Scientist: A leucine at the end of a helix, right beside an arginine, marks this site on the target, an antibiotic biosynthesis monooxygenase from Chloroflexota. The binder is a nanobody, numbered sequentially along its chain.

The target sequence is: MEVVMYIFQVHHYIKPESVEAYKSATLENALKTRLEPGVLRFEFFQDTADPTHFSLFEVYADMAARDAHLETEHFLKWKDVYLATQARKGEGHEFIAIYPEEGEWKKV

The starting nanobody is: EVQLVESGGGLVQPGRSLTLSCAASGFTISNAPMGWYRQAPGKQRELVAAIEGGLTAYADSVKGRFTISRDNAKNSIYLQMNSLRPEDTALYYCAAMDLERGRRYWGQGTQVTVSS

How do they meet?

Colleague: Every structure and binding outcome here is computed, and none is measured. That leucine is target L35, and binder P33 and M97 rest against it. Its neighbour, target R34, forms a salt bridge with binder E52. Binder L47, L55 and A57 cover target L31 and K32 on the same helix, while CDR3 follows the loop beyond it.

Scientist: What does R101S do in CDR3?

Colleague: It is predicted to destabilize the complex relative to the start. The arginine grazes target L40 and V108, whereas serine only brushes target K107. Such faint contacts do not explain the loss.

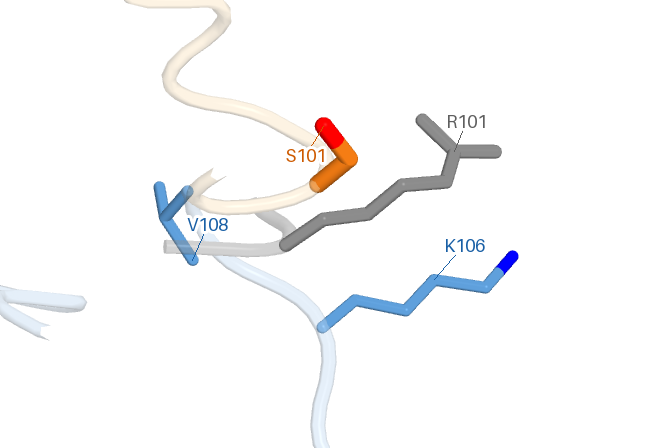
R101S near target K106 and V108, with the old side chain gray, the new one orange and target residues blue. Each close-up shows one of several predicted models, with close polar atoms joined by dashes; the discussion ignores those that don't recur across predictions.

Scientist: And P33W, in CDR1?

Colleague: The prediction is a strongly destabilized complex. Proline sits against target R34 and L35, and with tryptophan the nanobody cannot be placed reliably. The large indole may not fit where the compact proline ring does.

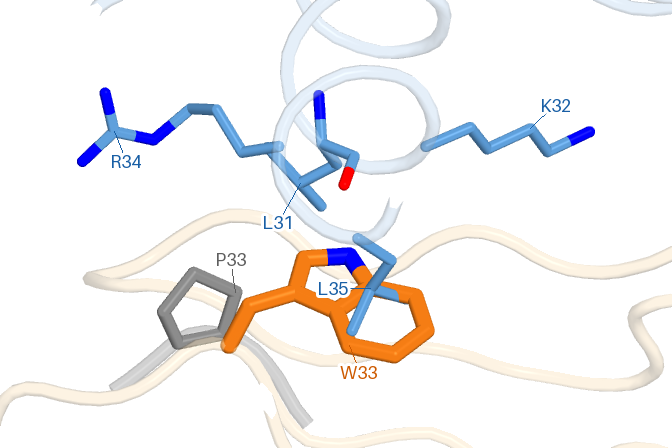
P33W laid onto the earlier pose, beside target L31, K32, R34 and L35.

Scientist: How does A57D in CDR2 fare?

Colleague: It is predicted to destabilize the complex severely. Alanine lies against target L31 and K32, but the aspartate candidate has no dependable pose. A larger, charged group is probably hard to accommodate so close to the helix.

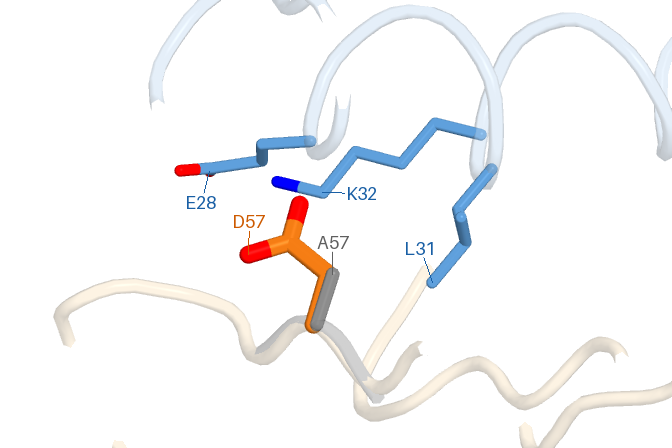
A57D superimposed on the earlier pose, with target E28, L31 and K32.

Scientist: What about G102F in CDR3?

Colleague: This mutation is predicted to destabilize the complex. Glycine makes a backbone hydrogen bond with target G38. Phenylalanine gives that up and reaches target L40 and W105, while binder R104 gains contact with target L35 and E36. The added packing apparently cannot replace a backbone arrangement that glycine permits.

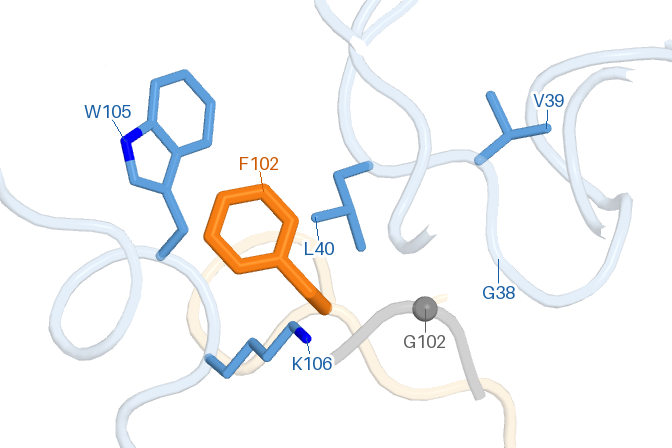
G102F with target G38, L40 and W105.

Scientist: Suppose M97K and L99R come together in CDR3.

Colleague: The pair is predicted to stabilize the complex and becomes the running best. Methionine lies against target L35 and E36; lysine keeps the L35 contact and hydrogen-bonds to the backbone of target R34, E36 and V39. Carbonyls exposed at a helix end are natural partners for its amino group. At binder 99, leucine's packing against target R34 fades to a graze with arginine, and binder D60 comes near the like-charged target E28. The new bonds may outweigh those costs, but this candidate isolates neither mutation.

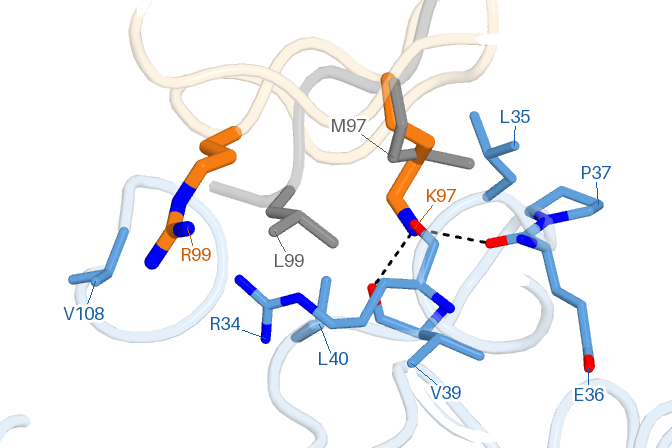
M97K and L99R with target R34, L35, E36 and V39.

Scientist: With those carried forward, what does A59Y do in CDR2?

Colleague: Destabilization is predicted. Alanine hardly reaches target K32, while tyrosine rests against target E73. Binder D60 gains packing against target K77, but binder P33 loses its contact with target R34. Extra bulk here may shift the nanobody's seating.

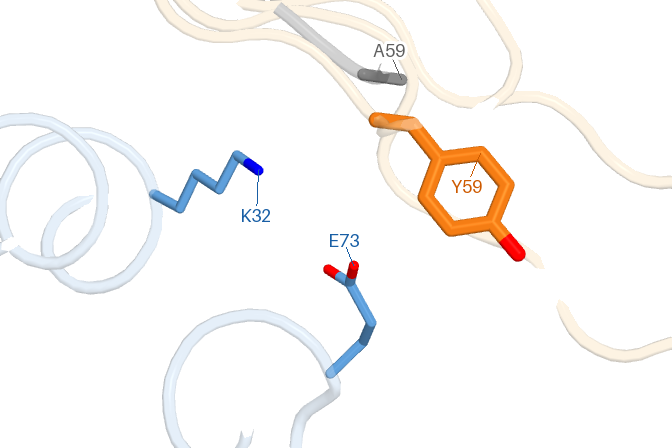
A59Y with target K32 and E73.

Scientist: How about K97V with R104N, both in CDR3?

Colleague: Predicted stability is about unchanged, so the running best stays. Valine still touches target L35 but loses lysine's hydrogen bonds. Asparagine keeps arginine's contact with target P37 but not its bond to the target L35 backbone. Meanwhile binder Y37 meets target L35, binder L55 meets target L27, and binder E46 approaches the like-charged target E73. New packing may offset the lost bonds.

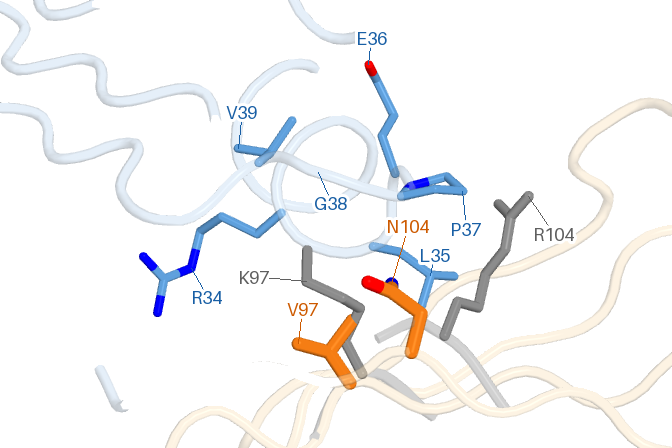
K97V and R104N beside target R34 through V39.

Scientist: And G35R in CDR1 with E100K in CDR3?

Colleague: Together they are predicted to destabilize the complex greatly. Binder G35 only skims target L35, as binder E100 does target K106 and K107, and the mutated nanobody has no reliable placement. Arginine could crowd the leucine, or the new lysine could repel the target's lysines; the two effects cannot be separated.

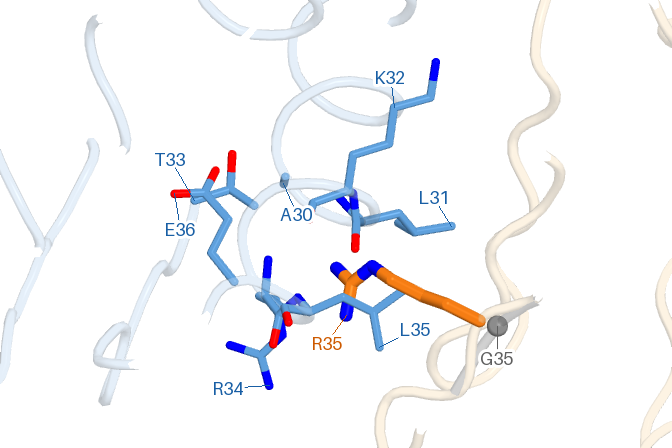
G35R laid onto the earlier pose, near target L31, R34 and L35.

Scientist: What happens with A59I in CDR2?

Colleague: It is predicted to destabilize the complex. Isoleucine adds a faint touch on target E73 to alanine's faint touch on target K32. Binder E52 gains contact with target L31, and binder D60 moves away from target E28. Those changes look harmless, so the contacts leave this result unexplained.

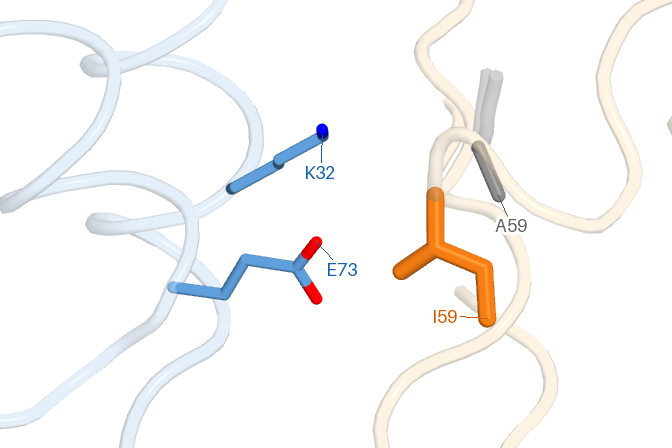
A59I near target K32 and E73.

Scientist: What if CDR2 takes both A57H and Y58L?

Colleague: A large destabilization is predicted. In the running best, alanine nestles among target E28, L31 and K32, and the backbone of binder Y58 hydrogen-bonds to target K32. No trustworthy pose remains afterwards. Histidine may be too bulky, though losing the tyrosine could also matter.

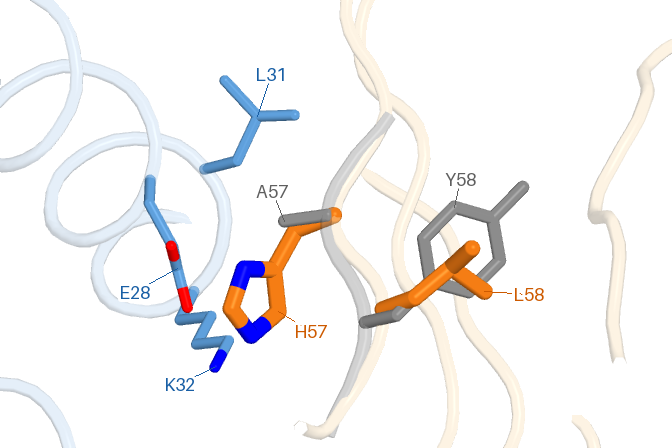
A57H and Y58L overlaid on the earlier pose, with target E28, L31 and K32.

Scientist: Back in CDR3, what does R99F give?

Colleague: It is predicted to stabilize the complex, and it joins K97 in the running best. Arginine scarcely reaches target R34, whereas phenylalanine lies against both R34 and L40 of the target. A nonpolar side chain plausibly suits the hydrocarbon stem of target R34, and it removes a positive charge from beside another.

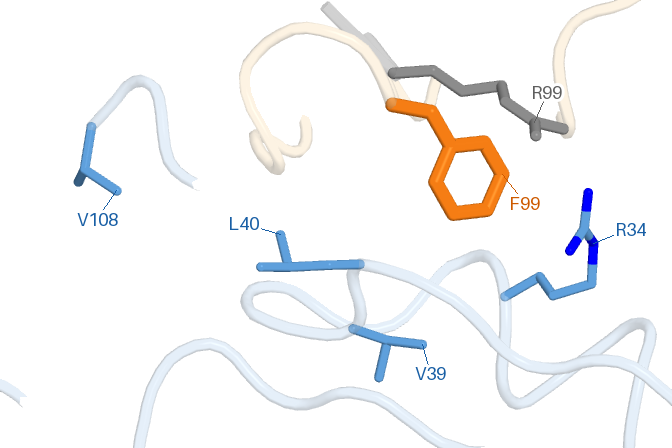
R99F with target R34, V39, L40 and V108.

Scientist: And K97Y in the same loop?

Colleague: That is predicted to destabilize the complex sharply. Lysine touches target L35 and bonds to the backbone of target R34, E36 and V39, while the tyrosine candidate has no convincing pose. A rigid ring probably fits poorly in a space that accepts methionine, lysine or valine.

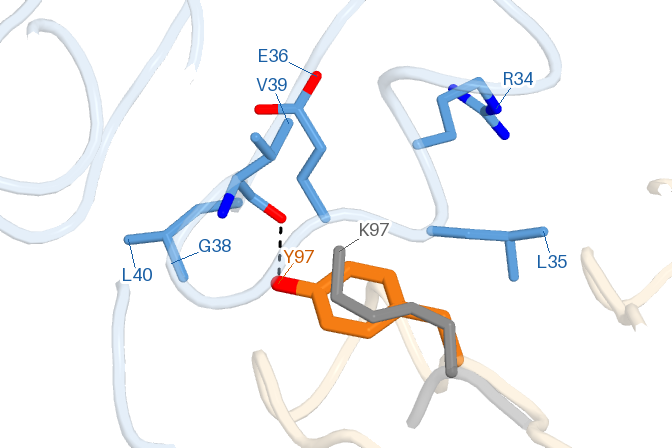
K97Y among target R34, L35, E36 and V39.

Scientist: How does A57L do in CDR2?

Colleague: Leucine is predicted to destabilize the complex. It touches target E28, L31 and K32 just as alanine does, and binder L55 gains target L27. However, binder Y58 loses its hydrogen bond to target K32, and binder D60 its salt bridge to target K77, although binder K63 also moves away from that like charge. The larger side chain seems to push its neighbours off their partners.

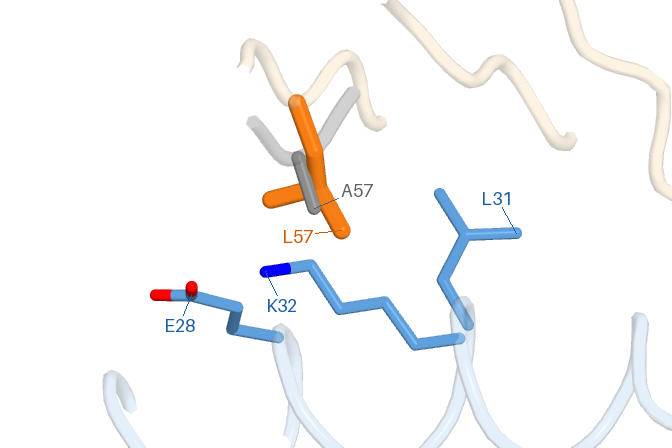
A57L against target E28, L31 and K32.

Scientist: And A57M?

Colleague: The complex is predicted to be heavily destabilized. Alanine's fit against target E28, L31 and K32 gives way to an uncertain placement. Methionine's flexibility apparently does not make up for its length.

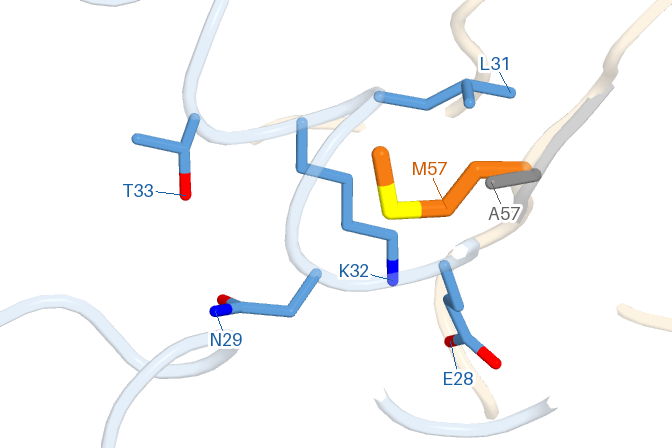
A57M laid onto the earlier pose, near target E28, L31 and K32.

Scientist: What about F99L, restoring the starting residue in CDR3?

Colleague: It leaves predicted stability essentially level, and F99 stays in the running best. Leucine keeps the contact with target R34 but lacks phenylalanine's contact with target L40. That suggests nonpolar packing against R34 matters more than the ring or its extra reach.

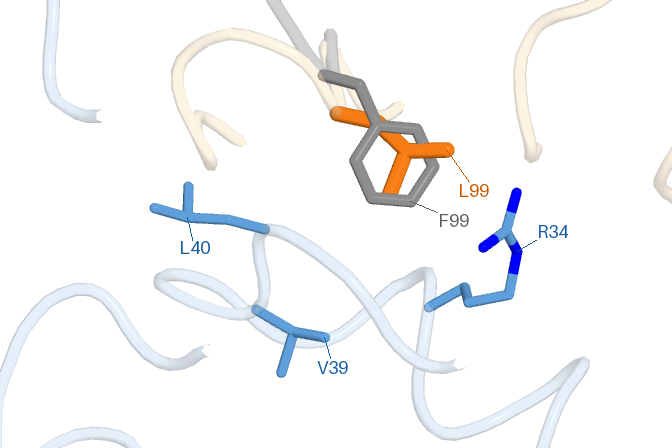
F99L with target R34, V39 and L40.

Scientist: What does A57F do in CDR2?

Colleague: It is predicted to destabilize the complex greatly. Of alanine's partners, target E28, L31 and K32, phenylalanine retains only E28. The bond from binder Y58 to target K32 and the salt bridge from binder D60 to target K77 also disappear. As with leucine, bulk appears to pry this region from the helix.

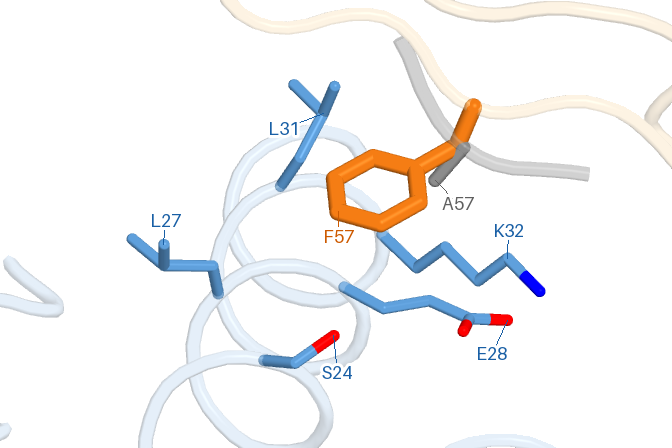
A57F with target L27, E28, L31 and K32.

Scientist: And R101W in CDR3?

Colleague: Tryptophan is predicted to destabilize the complex severely. Arginine only skims target K107 and V108, yet the candidate with the indole cannot be placed with any certainty. Added bulk or lost charge could be responsible, but such light contacts do not say which.

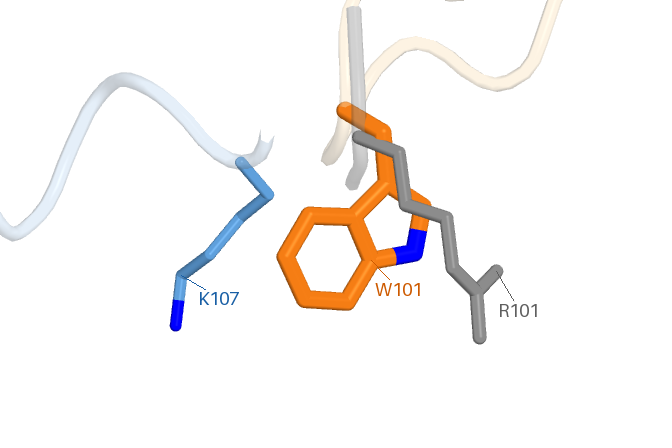
R101W laid onto the earlier pose, beside target K107.

Scientist: How do K97V and R101E fare together in CDR3?

Colleague: Strong destabilization is predicted. Valine keeps contact with target L35 but cannot make lysine's bonds to the target backbone. Arginine brushes target K107 and V108, and glutamate only K107. The lost bonds may contribute, yet valine is tolerated alongside R104N, and neither mutation can be blamed alone.

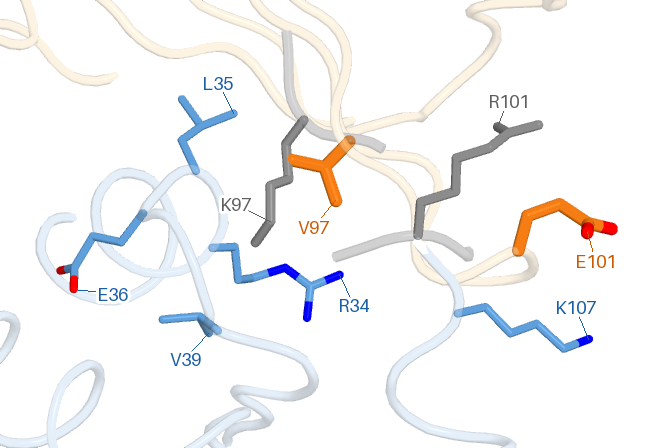
K97V and R101E with target R34, L35, E36, V39 and K107.

Scientist: What does R104Q do in that loop?

Colleague: It is predicted to stabilize the complex and enters the running best. Glutamine keeps arginine's hydrogen bond to the target L35 backbone, but rests against L35 itself instead of target P37. Binder Y37 now touches target L35 and bonds to its backbone, and binder L55 reaches target L27. In exchange, binder P33 loses contact with target L35, and binder K97 its bond to target R34. The shorter, neutral side chain may let the framework settle closer while still reaching a bond that asparagine misses.

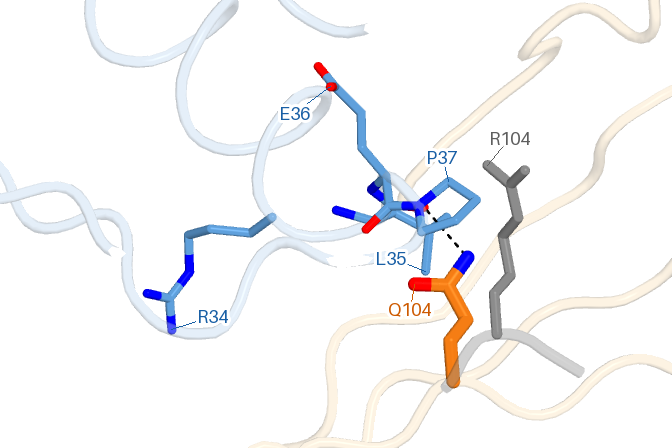
R104Q with target R34, L35, E36 and P37.

Scientist: Which design comes out best overall?

Colleague: The one carrying M97K, L99F and R104Q relative to the start. Together these mutations are predicted to stabilize the complex greatly, and the interface is modelled with confidence.

Its sequence is: EVQLVESGGGLVQPGRSLTLSCAASGFTISNAPMGWYRQAPGKQRELVAAIEGGLTAYADSVKGRFTISRDNAKNSIYLQMNSLRPEDTALYYCAAKDFERGRQYWGQGTQVTVSS

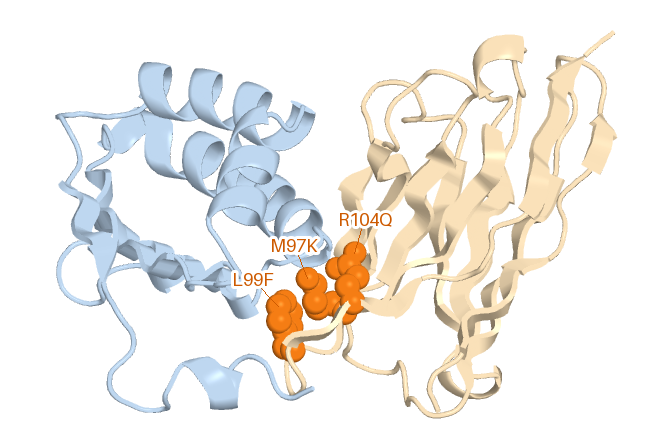
The whole final complex, with the target pale blue, the binder pale orange and the side chains that differ from the start as orange spheres.

Scientist: So what does this target want from a binder?

Colleague: The predictions favor surrounding target L35 and offering hydrogen bonds to the backbone where its helix ends, as binder K97, Q104 and Y37 do. Beside target R34, they favor a nonpolar residue at binder 99, either phenylalanine or leucine, with binder E52 supplying the salt bridge. Along the helix they favor a small alanine at binder 57, which appears to leave binder Y58 and D60 within reach of target K32 and K77. They also favor keeping binder G102, and binder R101 for reasons its contacts leave unclear.

What they disfavor is mostly bulk: every larger residue tried at binder 57 or 59, and aromatic side chains at binder 33, 97, 101 or 102.